Substitutions in an antibody Fv against a bacterial G/U mismatch-specific DNA glycosylase

Target glycosylase: MLTDIIANHIEVIFCGINPGLKSSNDGFHFSGRSNRFWKVLHQSGFTPYEIEAVNDISLLDFGYGLTTAVERATSRADELSKEEFEEALKSFTSKIIKYQPKYVAFLGKAAYKAFSKKKEILWGEQPENFCGAKVWVLPNTSGLNRGFTLDSLVTYYKEFYHTVNES

Starting Fv: VH: EVQLLESGGGLVQPGGSLRLSCAASGFTISTYGMAWVRQAPGKGLEWVSLLRGGNGRTYYADSVKGRFTISRDNSKNTLFLQMNRLRVEDTAVYFCVRGRGAGVNYAALWGRGTLVTVSS VL: DIQMTQSPSTLSASVGDRVTMTCRASQTIYKLLAWYQQKPGKAPKLLIYQASTLQSGIPSRFSGSGSGTEFTLTISSLQPDDVATYYCQQYDGDDTFGLGTKVEIK

Predicted complex (target, then binder):
Amino acid sequence: MLTDIIANHIEVIFCGINPGLKSSNDGFHFSGRSNRFWKVLHQSGFTPYEIEAVNDISLLDFGYGLTTAVERATSRADELSKEEFEEALKSFTSKIIKYQPKYVAFLGKAAYKAFSKKKEILWGEQPENFCGAKVWVLPNTSGLNRGFTLDSLVTYYKEFYHTVNES
Amino acid sequence: EVQLLESGGGLVQPGGSLRLSCAASGFTISTYGMAWVRQAPGKGLEWVSLLRGGNGRTYYADSVKGRFTISRDNSKNTLFLQMNRLRVEDTAVYFCVRGRGAGVNYAALWGRGTLVTVSS
Amino acid sequence: DIQMTQSPSTLSASVGDRVTMTCRASQTIYKLLAWYQQKPGKAPKLLIYQASTLQSGIPSRFSGSGSGTEFTLTISSLQPDDVATYYCQQYDGDDTFGLGTKVEIK
């Protein structure tokens, strides 16, 4: 299915909610044409060019990793149960302990809400660390997320970019 | 032309110090992950230290932690390795290396190396 | 601590031969493996990263395969210019290198 993009000395792990059906079938992260993730990373400064999904592994060249909270692929993230997120927490915790990234950035509120058991999650930097990593919550880049334009996504991701590269 | 050129190697007594330099040309050193990899005579390769592009976060092999310091001078486009309390087992050719981007998990570009010999 | 074992330690073959060498990890490293070529008196050169991705400028006769614990570097048709020692390196943790495979021409 979809292989995590993680390695030694990683600075940031981006954590999507779960694979979309196209990404799961293709074997590459965010390969759906409507997903804006790769464009947002480029325009916010994380990558010097827009990475094509078939070359998703090149994200490691910049010290960034990519995983999903839940492994099961769906057409919509709201198809996932609370129980699925609870099971995923153990696996995710093990990854963070092993690779010790400085930052974890959740893409959308759902995974972090489930993992933290908080009633409300605000965008941006979170007050508590996760297994030693600083936590950010950023808007989901899916084209289905009609609450955010490309420019607004880039604004949120650019704030995170400056935090990572100025600290 | 993209190049890395090491200098500063030589003969030093155990307990001594040396400072290696790596002059980079053809690219801006501060945007790339940089590292030092060493090779003892007739032996394999060992990562010594790395410095992330951008924020300059550093990592050290356990064998050198506390004795070696990696740094860069962006105005001179130069990477450094300050080596203190040198031991005989530090004898090696030291290569300056660069990643493909701000990270450096593997070495995409290598300098020619500079020999450090630690003996009395 | 991840140990990398390369085999064979020395390999002799004729020009034009298909040459294979292996790299084995003591635990899964997924696809986090690079291959380097080092000629005598020279610095290493990156051939392959991510187990199978060919570095720009490297001849297509070089290929890599494998995942998990076992990896292979293949030279489809050995050339005189390919006489070198080949090292693998994992980057899942500790960034360890193998001890190398020396390739010679008969």
């Amino acid at each position: 299915m979809l292989t995590d993009i993680i390695a030694n000395h990683i600075e940031v792990i981006f954590c999507g909610i779960n694979p979309g059906l196209k990404s799961s079938n293709d074997g590459f992260h965010f390969s759906g044409r409507s997903n804006r993730f790769w464009k947002v990373l480029h325009q916010s400064g994380f990558t010097p060019y827009e990475i094509e999904a078939v070359n998703d592994i090149s994200l490691l060249d910049f010290g960034y990793g990519l995983t999903t909270a839940v492994e099961r692929a769906t057409s919509r993230a709201d198809e996932l149960s609370k129980e699925e997120f609870e099971e995923a927490l153990k696996s995710f915790t093990s990854k963070i302990i092993k690779y010790q990234p400085k930052y974890v950035a959740f893409l959308g509120k759902a995974a972090y809400k489930a993992f933290s058991k908080k009633k409300e999650i605000l965008w941006g930097e979170q007050p508590e660390n996760f297994c030693g990593a600083k936590v950010w919550v950023l808007p989901n880049t899916s084209g289905l997320n009609r609450g955010f334009t490309l420019d607004s996504l880039v604004t949120y991701y650019k704030e995170f970019y400056h935090t990572v590269n100025e600290s | 032309e993209v190049q890395l050129l090491e200098s500063g190697g030589g003969l030093v007594q155990p307990g001594g110090s040396l400072r290696l330099s790596c002059a980079a040309s053809g690219f801006t050193i501060s945007t790339y992950g940089m590292a030092w990899v060493r090779q003892a005579p007739g032996k394999g390769l060992e990562w010594v230290s790395l410095l992330r592009g951008g924020n300059g976060r550093t990592y050290y092999a356990d064998s050198v932690k506390g004795r070696f310091t990696i740094s860069r001078d962006n105005s001179k486009n130069t990477l450094f390795l300050q080596m203190n309390r040198l031991r005989v087992e530090d004898t090696a050719v030291y290569f300056c290396v660069r990643g493909r981007g701000a990270g450096v998990n593997y070495a995409a570009l290598w300098g020619r190396g500079t020999l450090v010999t630690v003996s009395s | 601590d991840i140990q990398m074992t390369q085999s064979p330690s020395t390999l002799s073959a004729s020009v034009g031969d298909r040459v294979t060498m292996t790299c084995r990890a003591s635990q899964t490293i997924y696809k986090l493996l690079a291959w380097y070529q080092q000629k005598p008196g020279k610095a290493p050169k990156l051939l392959i990263y991510q187990a199978s991705t060919l570095q720009s400028g490297i001849p297509s006769r070089f290929s890599g395969s494998g995942s998990g614990t076992e990896f292979t570097l293949t030279i489809s048709s050995l050339q005189p210019d390919d006489v070198a020692t080949y090292y693998c390196q994992q980057y899942d943790g500790d960034d360890t290198f193998g001890l190398g495979t020396k390739v010679e021409i008969k």

The site combined a target loop spanning A7 to E11, a stretch from I57 to Y64, and patches around K98 and N165. All structures and changes in binding described here were computed, not measured. Numbering is sequential along each chain. Binder residues carry VH or VL, and unprefixed residues belong to the target.

The first mutant, VH R100H, replaced a CDR-H3 arginine that lay against D61 and formed a salt bridge with it. With this substitution, predicted affinity fell below that of the starting design. Histidine still touched D61 but lost the salt bridge, probably because it is shorter and mostly uncharged.

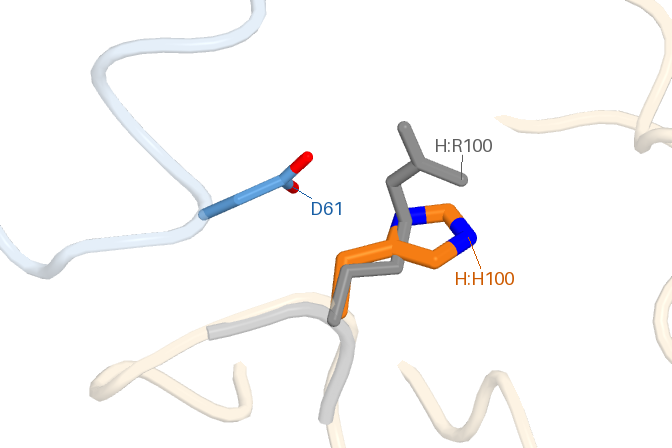
VH R100H beside D61, with the old side chain gray, the new one orange and the target residue blue. Only one of the repeated predictions is pictured each time, with dashes for its possible hydrogen bonds; the text follows the consensus of the predictions, so the two can differ.

VH G103A added a methyl group to a CDR-H3 glycine that shared a backbone hydrogen bond with D61. Modelled binding showed a gain, and the mutant became the running best. Alanine kept the bond and also rested against F62, suggesting that the methyl added useful nonpolar contact.

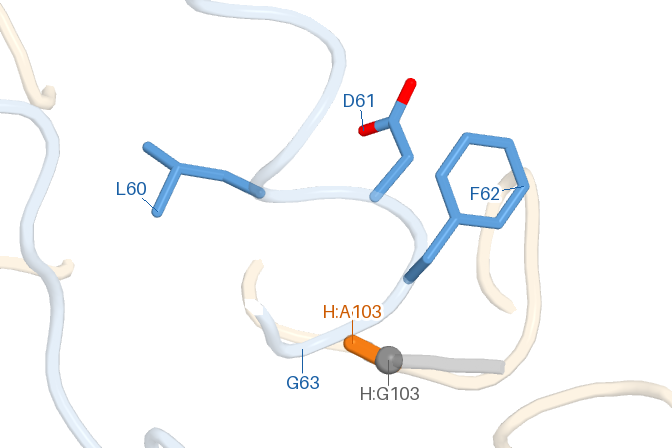
VH G103A with target residues L60 to G63.

VL L32F put an aromatic ring in place of a CDR-L1 leucine that contacted A7. Swapping it in left a weaker predicted binder. The ring lay against I57 and L60 instead, while hydrogen bonds around N8 and H9 rearranged, with VL D95 losing its bonds to both. The extra bulk may have unsettled the fit to that loop.

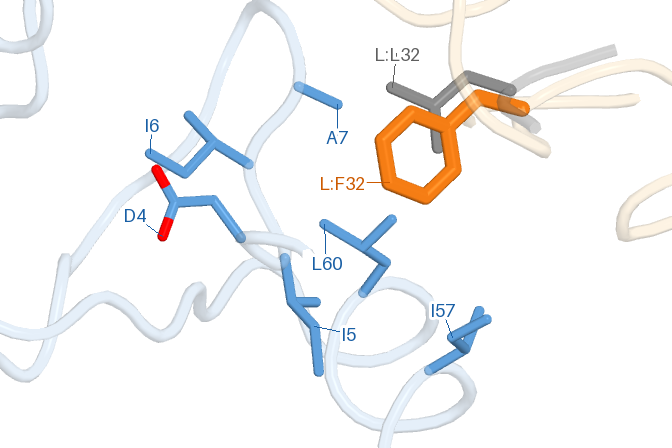
VL L32F near A7, I57 and L60.

VH N105V changed a CDR-H3 asparagine that hydrogen-bonded to the N8 backbone. The mutant was predicted to bind far more loosely than the running best. Valine only grazed N8 and L60, and VL D95 also lost its bond to N8. A new contact between VL Y30 and T3 apparently could not make up for the missing amide.

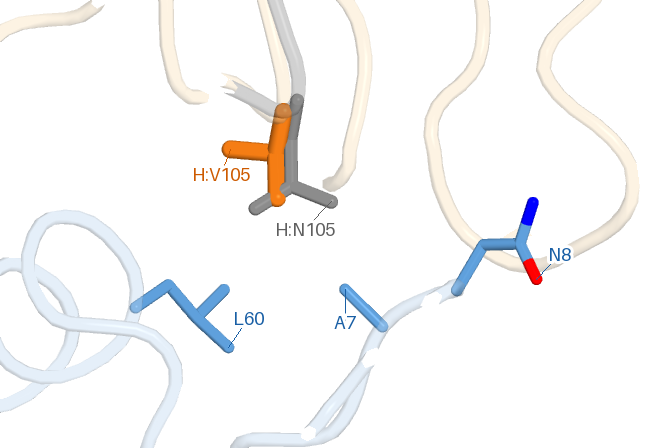
VH N105V with A7, N8 and L60.

VH N105S exchanged the same asparagine for a smaller polar residue. Through this change, computed affinity dropped steeply. Serine scarcely reached A7 and N8, VH A103 came away from F62, and VL D95 lost its bond to H9, although VL G93 gained one to N8. Together with valine, this suggested that the position needed both the reach and the hydrogen bonding of asparagine.

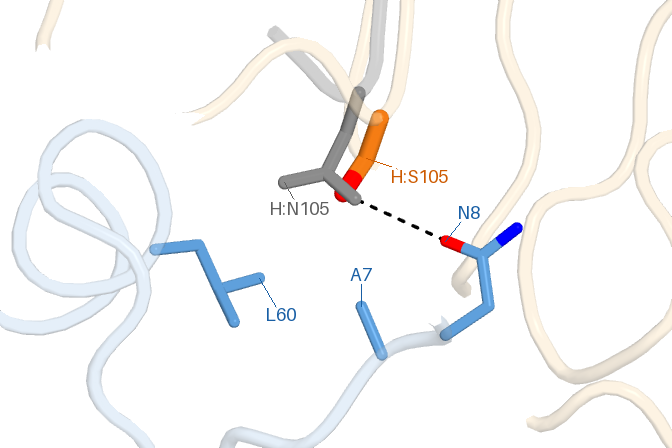
VH N105S with A7, N8 and L60.

VH N55Y replaced a CDR-H2 asparagine that hydrogen-bonded to E11 and the V164 backbone. The predicted result was a large loss of binding relative to the running best. Tyrosine leaned on N165 and S167 but made neither bond, presumably because its hydroxyl sat too far out to stand in for the compact amide.

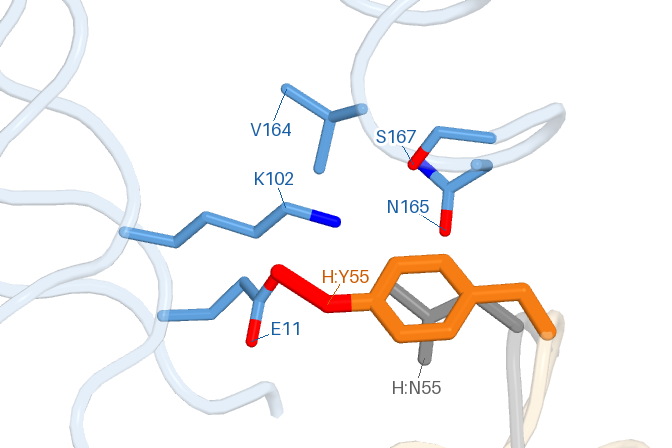
VH N55Y among E11, V164, N165 and S167.

VH Y59N removed a CDR-H2 aromatic ring that sat against H9. Bringing in asparagine left a much weaker binder in the prediction. The mutant could not be placed reliably on the target, so its contacts were unknown, and lost support for H9 was only a plausible explanation.

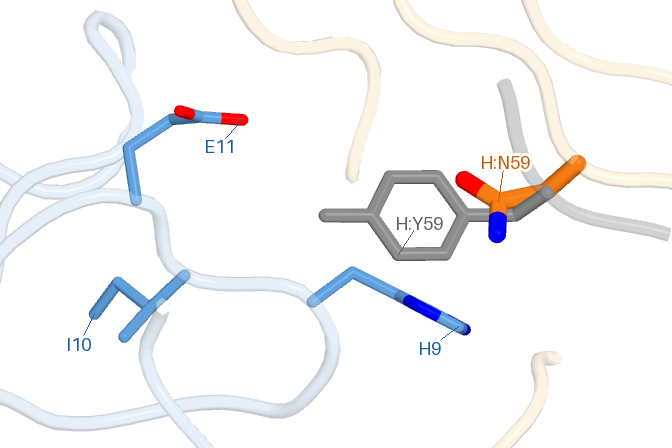
VH Y59N with H9, I10 and E11.

VH Y106S shortened a CDR-H3 tyrosine that hydrogen-bonded to D61. Binding was expected to be looser than for the running best. Serine made no lasting target contact, its hydroxyl probably falling short of D61. The contact between VH A103 and F62 also disappeared, and the bonds around N8 shifted.

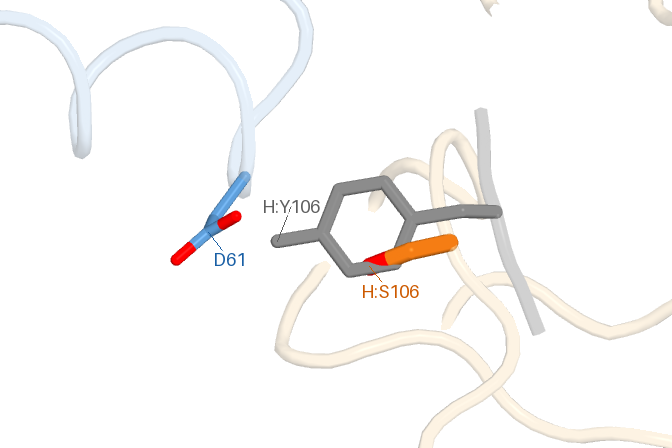
VH Y106S and target residue D61.

VL D94S took the charge off a CDR-L3 residue that only brushed N8. With this modification, predicted affinity held about steady, and the substitution was not kept. Serine touched N8 just as lightly, so neither side chain seemed to contribute much.

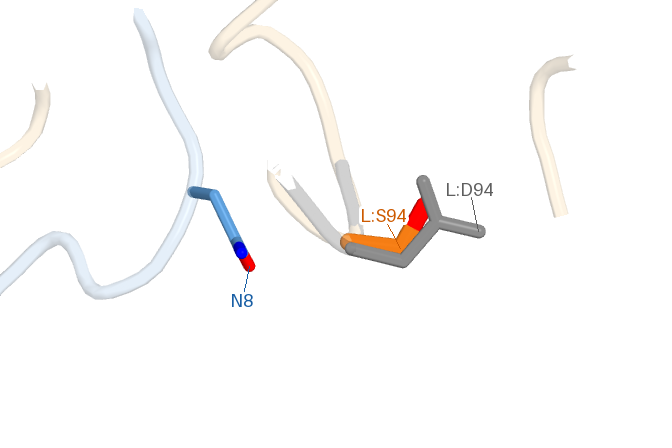
VL D94S beside N8.

VH L50K put a charged side chain where a CDR-H2 leucine rested on H9. Computed binding showed a loss relative to the running best. Lysine hardly met H9, VH A103 left F62, and VH N105 and VL Y91 lost their bonds to N8, although new bonds formed to the H9 and L60 backbones. A flexible, charged residue was probably a poor replacement for nonpolar packing here.

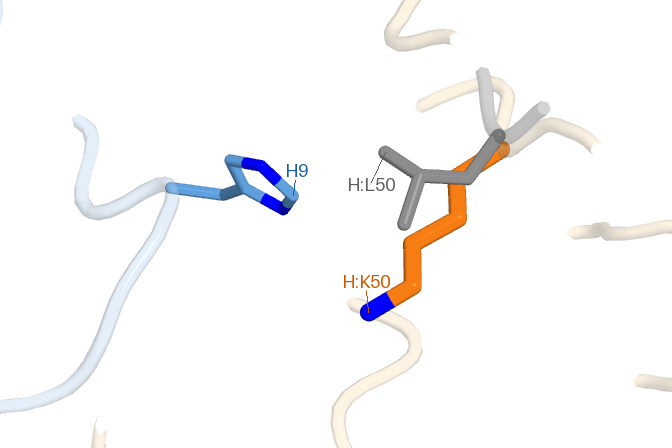
VH L50K beside H9.

VH A103L enlarged the alanine that touched F62 and bonded to the D61 backbone. Swapping in leucine made the Fv a far weaker predicted binder. The backbone bond survived, but the side chain lay against H9 and G63 instead of F62, and VH N55 lost its bond to V164. The space seemed to suit a methyl group, with glycine underfilling it and leucine crowding it.

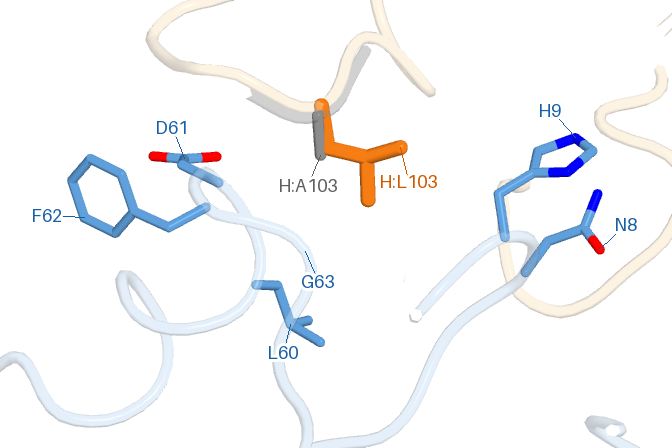
VH A103L among H9, D61, F62 and G63.

VL G93L gave a nonpolar side chain to a CDR-L3 glycine that had only marginal contact with N8. The mutant was predicted to bind more tightly than the running best and took its place. Leucine settled against K98 and Y99, and VH R57 gained packing with E11, while VL D95 lost its bond to H9. The gain probably came from covering the tyrosine ring and the hydrocarbon part of the lysine.

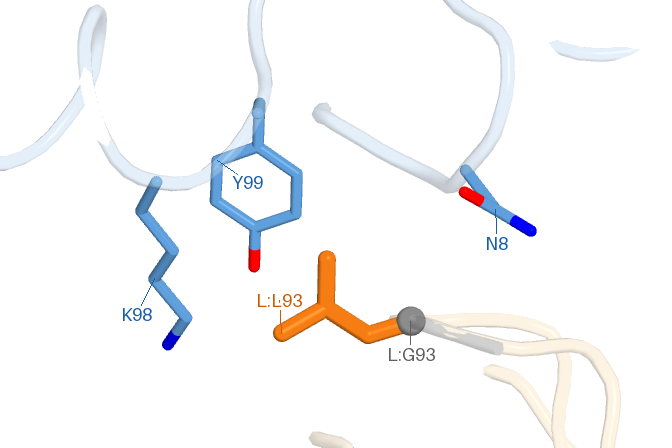
VL G93L with N8, K98 and Y99.

VH T31E placed a negative charge at a CDR-H1 position with no consistent target contact. The change left modelled affinity about level and was not carried forward. Glutamate found no partner either, apparently lying too far from the target.

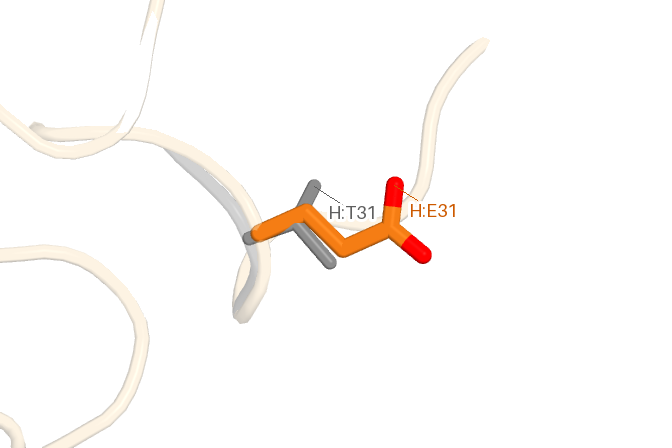
VH T31E, with no target residue near enough to draw.

VL Q55H replaced a CDR-L2 glutamine that had no stable contact with the target. The predicted result was near parity with the running best, which was retained. Histidine also stayed clear of the target. As in the previous mutant, VL D95 regained its bond to H9 without evident benefit.

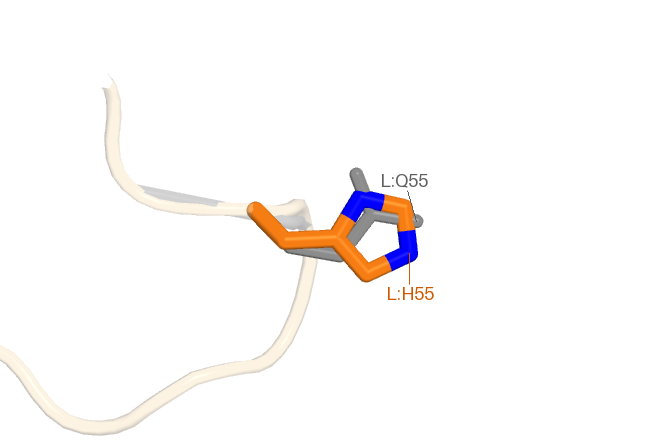
VL Q55H, with no target residue close enough to show.

The best design overall was VH G103A + VL G93L, predicted to bind far better than the starting Fv.

Final Fv: VH: EVQLLESGGGLVQPGGSLRLSCAASGFTISTYGMAWVRQAPGKGLEWVSLLRGGNGRTYYADSVKGRFTISRDNSKNTLFLQMNRLRVEDTAVYFCVRGRGAAVNYAALWGRGTLVTVSS VL: DIQMTQSPSTLSASVGDRVTMTCRASQTIYKLLAWYQQKPGKAPKLLIYQASTLQSGIPSRFSGSGSGTEFTLTISSLQPDDVATYYCQQYDLDDTFGLGTKVEIK

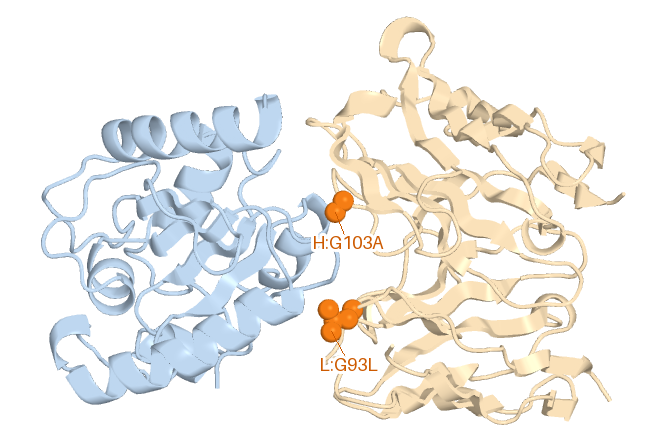
The whole final complex, with the target pale blue, the binder pale orange and the side chains of VH G103A + VL G93L as orange spheres.

The predictions favored a polar core of side chains with the right reach: the charge of VH R100 and the hydroxyl of VH Y106 at D61, the amide of VH N105 at the N8 backbone, and the amide of VH N55 between E11 and V164. H9 was best served by nonpolar VH L50 and aromatic VH Y59. VH R52, VH R57, VL Y91, VL D92 and VL D95 also made polar contacts but were never varied.

Predicted gains came from nonpolar side chains in place of interface glycines: alanine at VH 103 against F62 and leucine at VL 93 against K98 and Y99. The models argued against more bulk at VH 103 or VL 32, lysine at VH 50, and trading the core's polar bonds for simple contact. The peripheral substitutions at VH 31, VL 55 and VL 94 made little predicted difference.